# Nanobody substitutions against UPF0235 protein RPR_04990

The target was UPF0235 protein RPR_04990 from Rickettsia peacockii.

Target sequence: MDKFYNYNSSSHQALLSFKVKPNSKQNLISNFVIINNIPYLKLSIKAIPEQGKANEEIINYLAKEWKLSRSNIEIIKGHTHSLKTILIKNINEDYLNWIINSYIK

Starting nanobody, numbered sequentially rather than by an antibody scheme: EVQLVESGGGLVQPGRSLTLSCAASGFTSDPLAEGWYRQAPGKQRELVAAIIIGRTMYIDSVRGRFTISRDNAKNSIYLQMNSLRPEDTALYYCARSEGGGSISPQLLYWGQGTQVTVSS

All structures and binding changes described here were computed, and none was measured.

## Tryptophan in place of Ala95

According to the structural model, tryptophan in place of Ala95 in the binder's CDR3 decreased binding. Neither this variant nor the starting design could be placed reliably on the target, so contacts offered no explanation.

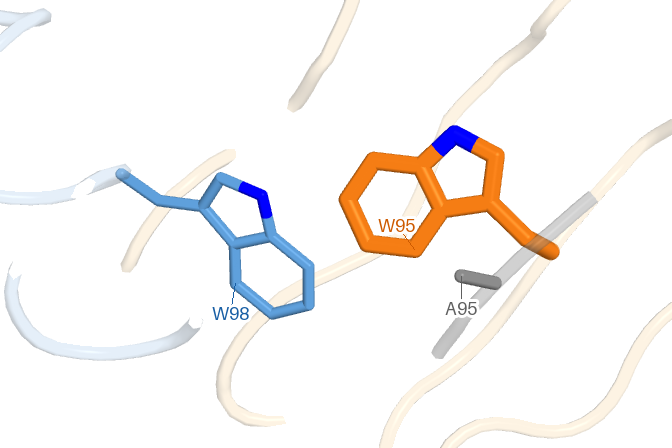
Tryptophan (orange) in place of binder Ala95 (gray), with target Trp98 (blue). In every panel, a dashed line is a polar contact in that particular model; the text goes by what most predictions agree on, which may be fewer bonds.

## Serine in place of Glu34

With serine in place of Glu34 in CDR1, the predicted complex was about as stable as before. Removing the charge left the binding mode uncertain, and the start remained the running best.

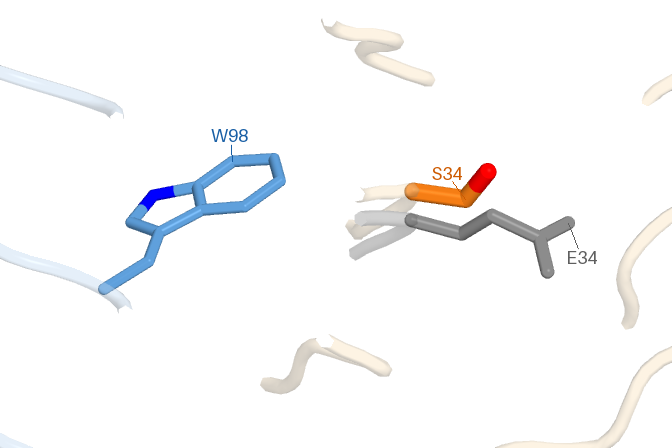
Serine in place of binder Glu34, with target Trp98.

## Aspartate in place of Ala33

Under the substitution of aspartate for Ala33 in CDR1, the modelled interface became weaker. A carboxylate is costly to bury, but the geometry was too uncertain to establish that cause.

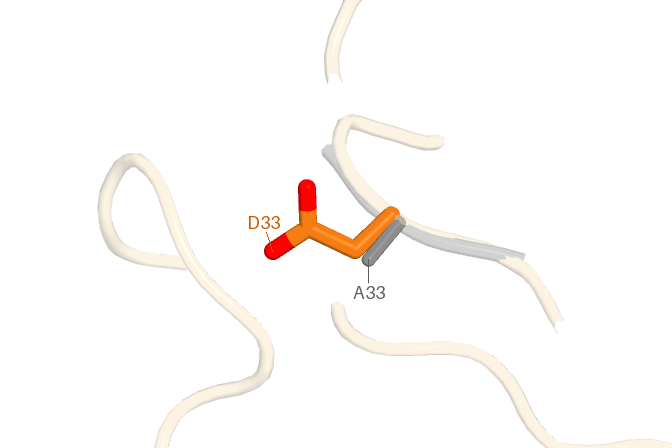
Aspartate in place of binder Ala33, with the old binder overlaid on the new pose.

## Phenylalanine in place of Gly35

Phenylalanine in place of Gly35, in CDR1 of the running best, shifted predicted binding unfavorably. It added a large ring where there had been no side chain, without yielding a trustworthy pose.

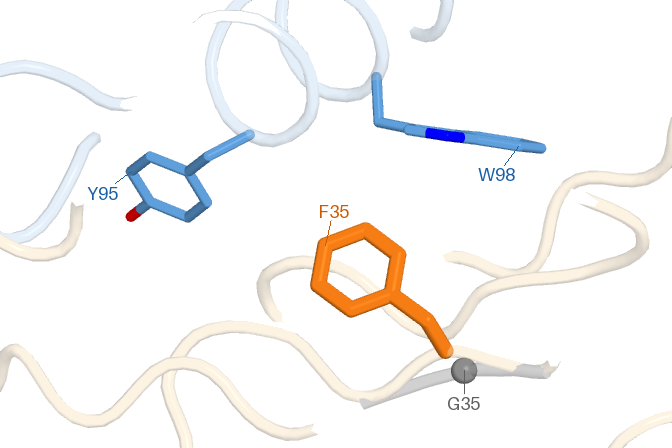
Phenylalanine in place of binder Gly35, with target Tyr95 and Trp98 and the old binder overlaid on the new pose.

## Glutamate in place of Gly35

The model indicated that glutamate in place of Gly35 also decreased binding. Contacts remained unresolved, but losses with both an aromatic and an acidic residue suggested limited room at this binder position.

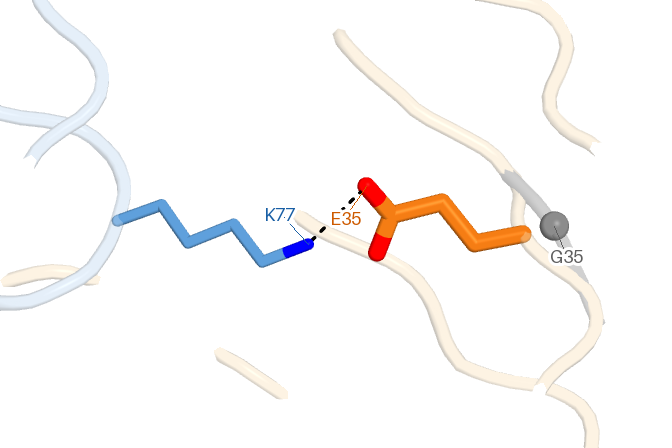
Glutamate in place of binder Gly35, with target Lys77 and the old binder overlaid on the new pose.

## Tryptophan in place of Ala33

With tryptophan in place of the binder's Ala33, the computed complex was less stable and its arrangement still uncertain. Both replacements tried here were larger than alanine, so small size may have mattered.

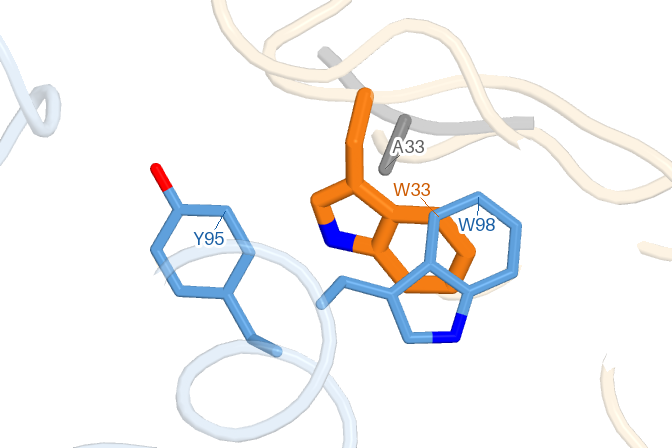
Tryptophan in place of binder Ala33, with target Tyr95 and Trp98.

## Valine in place of Ile52

With valine in place of Ile52 in CDR2, the predicted interface became much stronger. The previously unsettled binder now adopted a defined pose, with Val52 against target Trp98 and Ile99. Valine keeps isoleucine's branched, hydrophobic character with one carbon fewer, which probably fitted this patch more closely. This variant became the running best.

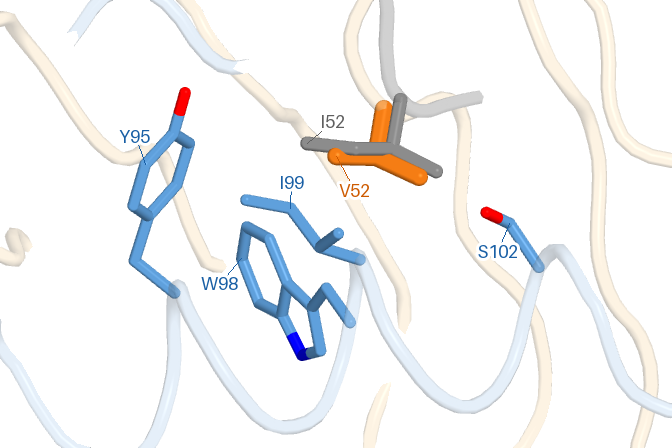
Valine in place of binder Ile52, with target Tyr95, Trp98, Ile99 and Ser102.

## Lysine in place of Arg96

Lysine in place of Arg96, in CDR3 of the running best, shifted predicted binding sharply for the worse. Arginine had only grazed target Trp98, yet the defined pose vanished without it. That contact hardly explained the loss; the guanidinium group may instead have supported the loop's shape.

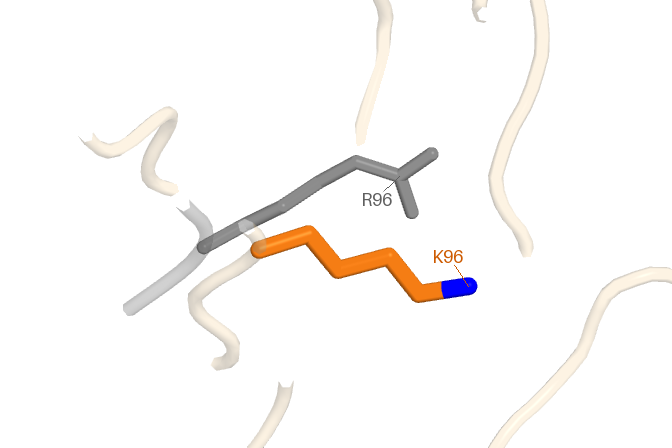
Lysine in place of binder Arg96.

## Leucine in place of Arg55

In the structural model, leucine in place of Arg55 in CDR2 greatly decreased binding. Arginine had formed a salt bridge with target Glu65 and lain against target Ser102 and Tyr103, hydrogen bonding to both. Leucine's side chain offers neither charge nor hydrogen bonds, which was probably why the variant had no dependable placement.

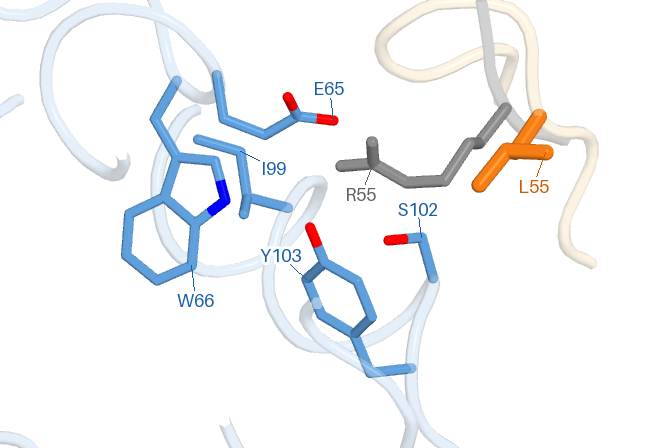
Leucine in place of binder Arg55, with target Glu65, Trp66, Ile99, Ser102 and Tyr103.

## Glutamine in place of Ser102

Following the substitution of glutamine for Ser102 in the binder's CDR3, the predicted complex was less stable. The serine's backbone had hydrogen bonded to target Asn72 and Asn90, whereas glutamine kept no consistent contact. Binder Tyr37 also lost its hydrogen bond to target Asp94, and binder Pro105 left target Asn90. The longer side chain may have displaced the loop.

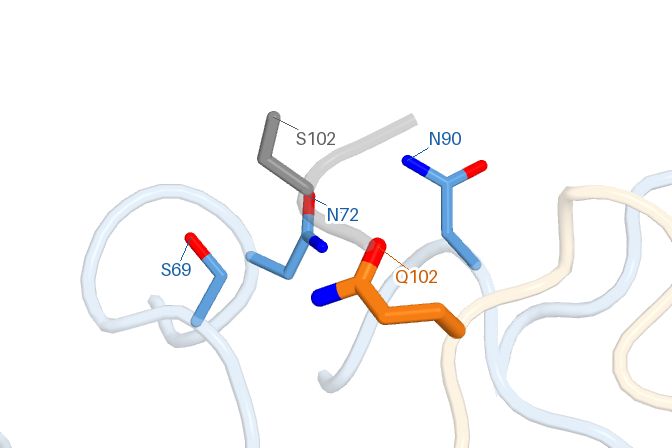
Glutamine in place of binder Ser102, with target Ser69, Asn72 and Asn90 and the old binder overlaid on the new pose.

## Phenylalanine in place of Ser97

With phenylalanine in place of Ser97 in CDR3, the modelled interface became stronger. Serine had met only target Trp98, while the ring also reached target Asn92, Asp94 and Tyr95. Covering more of this aromatic surface apparently outweighed losing binder Tyr37's hydrogen bond to target Asp94 and binder Ile53's contacts with target Lys67 and Tyr95. Phe97 joined Val52 in the running best.

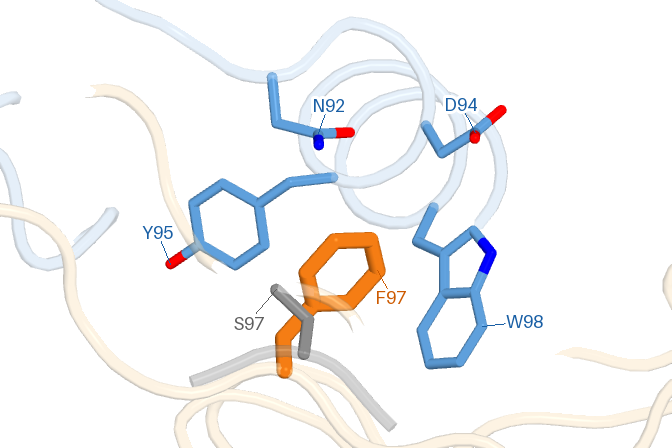
Phenylalanine in place of binder Ser97, with target Asn92, Asp94, Tyr95 and Trp98.

## Phenylalanine in place of Ile53

Phenylalanine in place of Ile53, in CDR2 of the running best, left predicted binding about where it was. Isoleucine had rested against target Trp66 and Ile99, and the ring added target Glu65, Lys67 and Tyr95, while binder Gln106 gained contact with target Ile91. The wider coverage brought no clear benefit, so isoleucine, apparently sufficient, stayed.

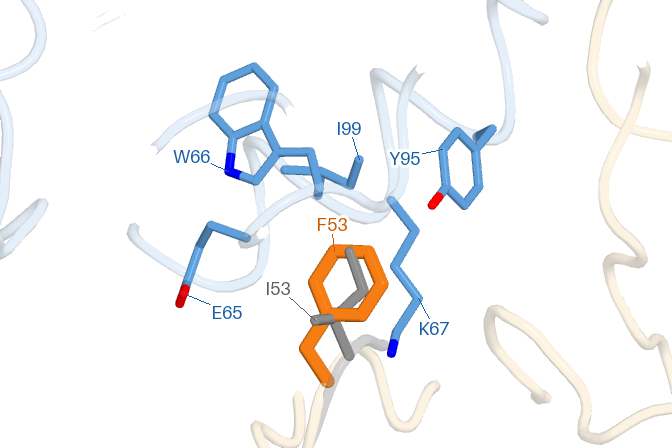
Phenylalanine in place of binder Ile53, with target Glu65, Trp66, Lys67, Tyr95 and Ile99.

## Aspartate in place of Glu34

According to the model, aspartate in place of the binder's Glu34 left binding essentially unaffected. Either acid only brushed target Trp98, though binder Ile53 regained contact with target Lys67. Like the earlier serine, this suggested a tolerant position, and Glu34 was kept.

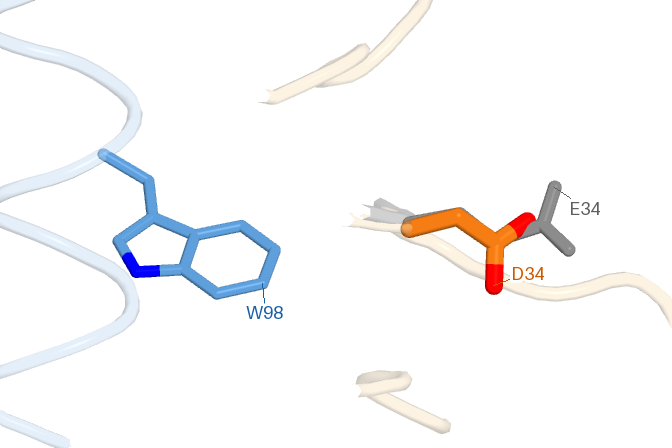
Aspartate in place of binder Glu34, with target Trp98.

## Glutamate in place of Gly101

With glutamate in place of Gly101 in CDR3, the computed complex was about equally stable. Glycine had skimmed target Asn72, and glutamate found no lasting partner. Binder Ser102 lost its backbone hydrogen bonds to target Asn72 and Asn90, and binder Pro105 its contact with Asn90, so those losses alone probably did not explain the earlier glutamine result. Gly101 was retained.

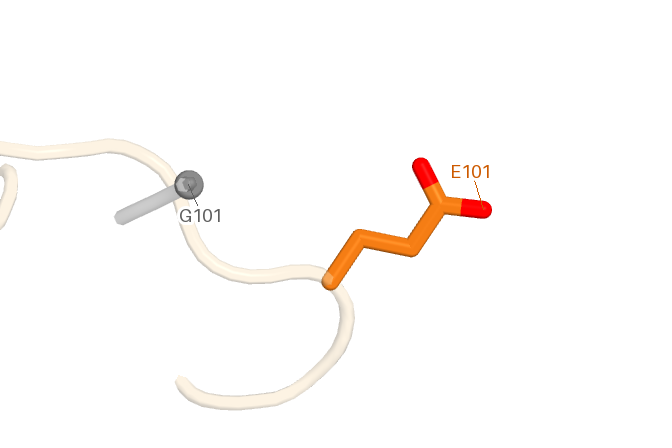
Glutamate in place of binder Gly101, with the old binder overlaid on the new pose.

## Aspartate in place of Ile103

Under the substitution of aspartate for Ile103 in CDR3, the predicted interface became stronger. Both residues made only marginal contact with target Asn90, but binder Ala33 now met target Tyr95, and binder Gln106 met target Ile91. The benefit was plausibly indirect, with a polar residue helping the loop settle. Asp103 was carried forward.

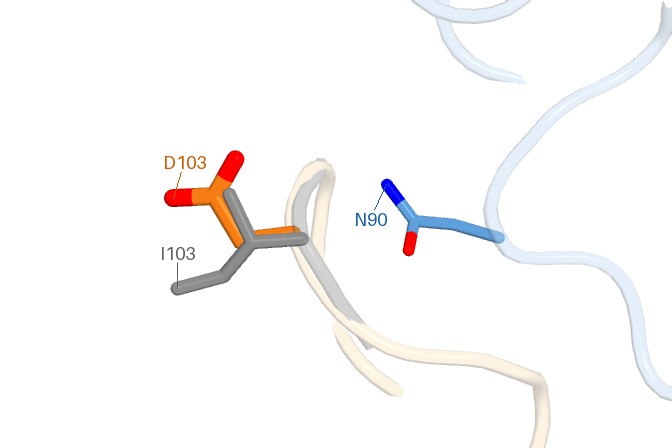
Aspartate in place of binder Ile103, with target Asn90.

## Proline in place of Gln106

Proline in place of Gln106, in CDR3 of the running best, shifted predicted binding unfavorably. Glutamine had lain against target Ile91 and Tyr95 and hydrogen bonded with target Asn92 through both backbone and side chain. Proline, lacking a backbone NH and a polar side chain, kept only the Tyr95 contact. Binder Tyr37 recovered its bond to target Asp94, evidently without making up the difference.

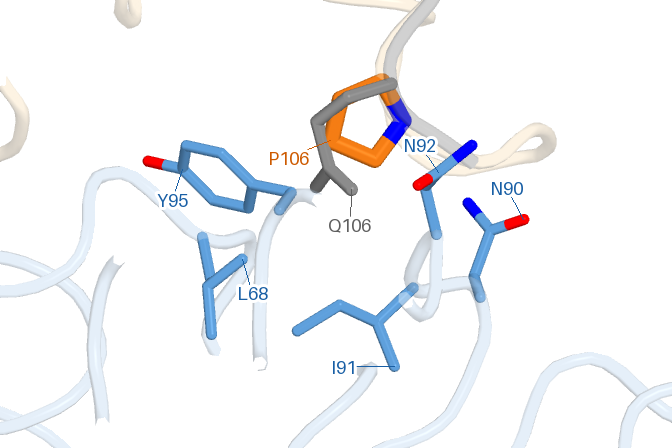
Proline in place of binder Gln106, with target Leu68, Asn90, Ile91, Asn92 and Tyr95.

## The resulting design and the target's preferences

The best design overall combined Val52, Phe97 and Asp103. It was predicted to bind far better than the start, through a confidently modelled interface.

Final sequence: EVQLVESGGGLVQPGRSLTLSCAASGFTSDPLAEGWYRQAPGKQRELVAAIVIGRTMYIDSVRGRFTISRDNAKNSIYLQMNSLRPEDTALYYCARFEGGGSDSPQLLYWGQGTQVTVSS

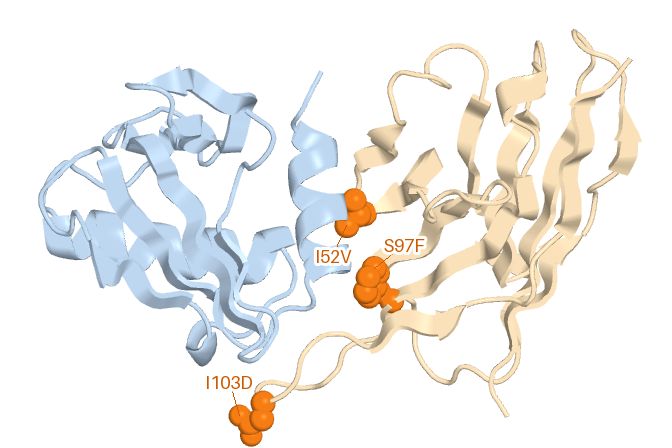
The final complex, with the target pale blue, the binder pale orange and side chains differing from the start as orange spheres.

The predictions favored hydrophobic cover of the target's helical Tyr95, Trp98 and Ile99, with a compact valine at binder position 52 and an aromatic ring at 97. Binder Ala33, Tyr37, Leu47, Ala50 and Ala95 also gathered around Trp98. Beside this patch, the model preferred binder Arg55 hydrogen bonding to target Ser102, and binder Gln106 to target Asn92. Arg55's earlier salt bridge was not among the final contacts. Within CDR3, it also favored arginine at 96, serine at 102 and aspartate at 103.

The predictions argued against enlarging binder Ala33, Gly35 or Ala95, removing hydrogen bonding at 55 or 106, or treating lysine as equivalent to Arg96. The substitutions tried at binder positions 34, 53 and 101 made little computed difference, even where they added contacts.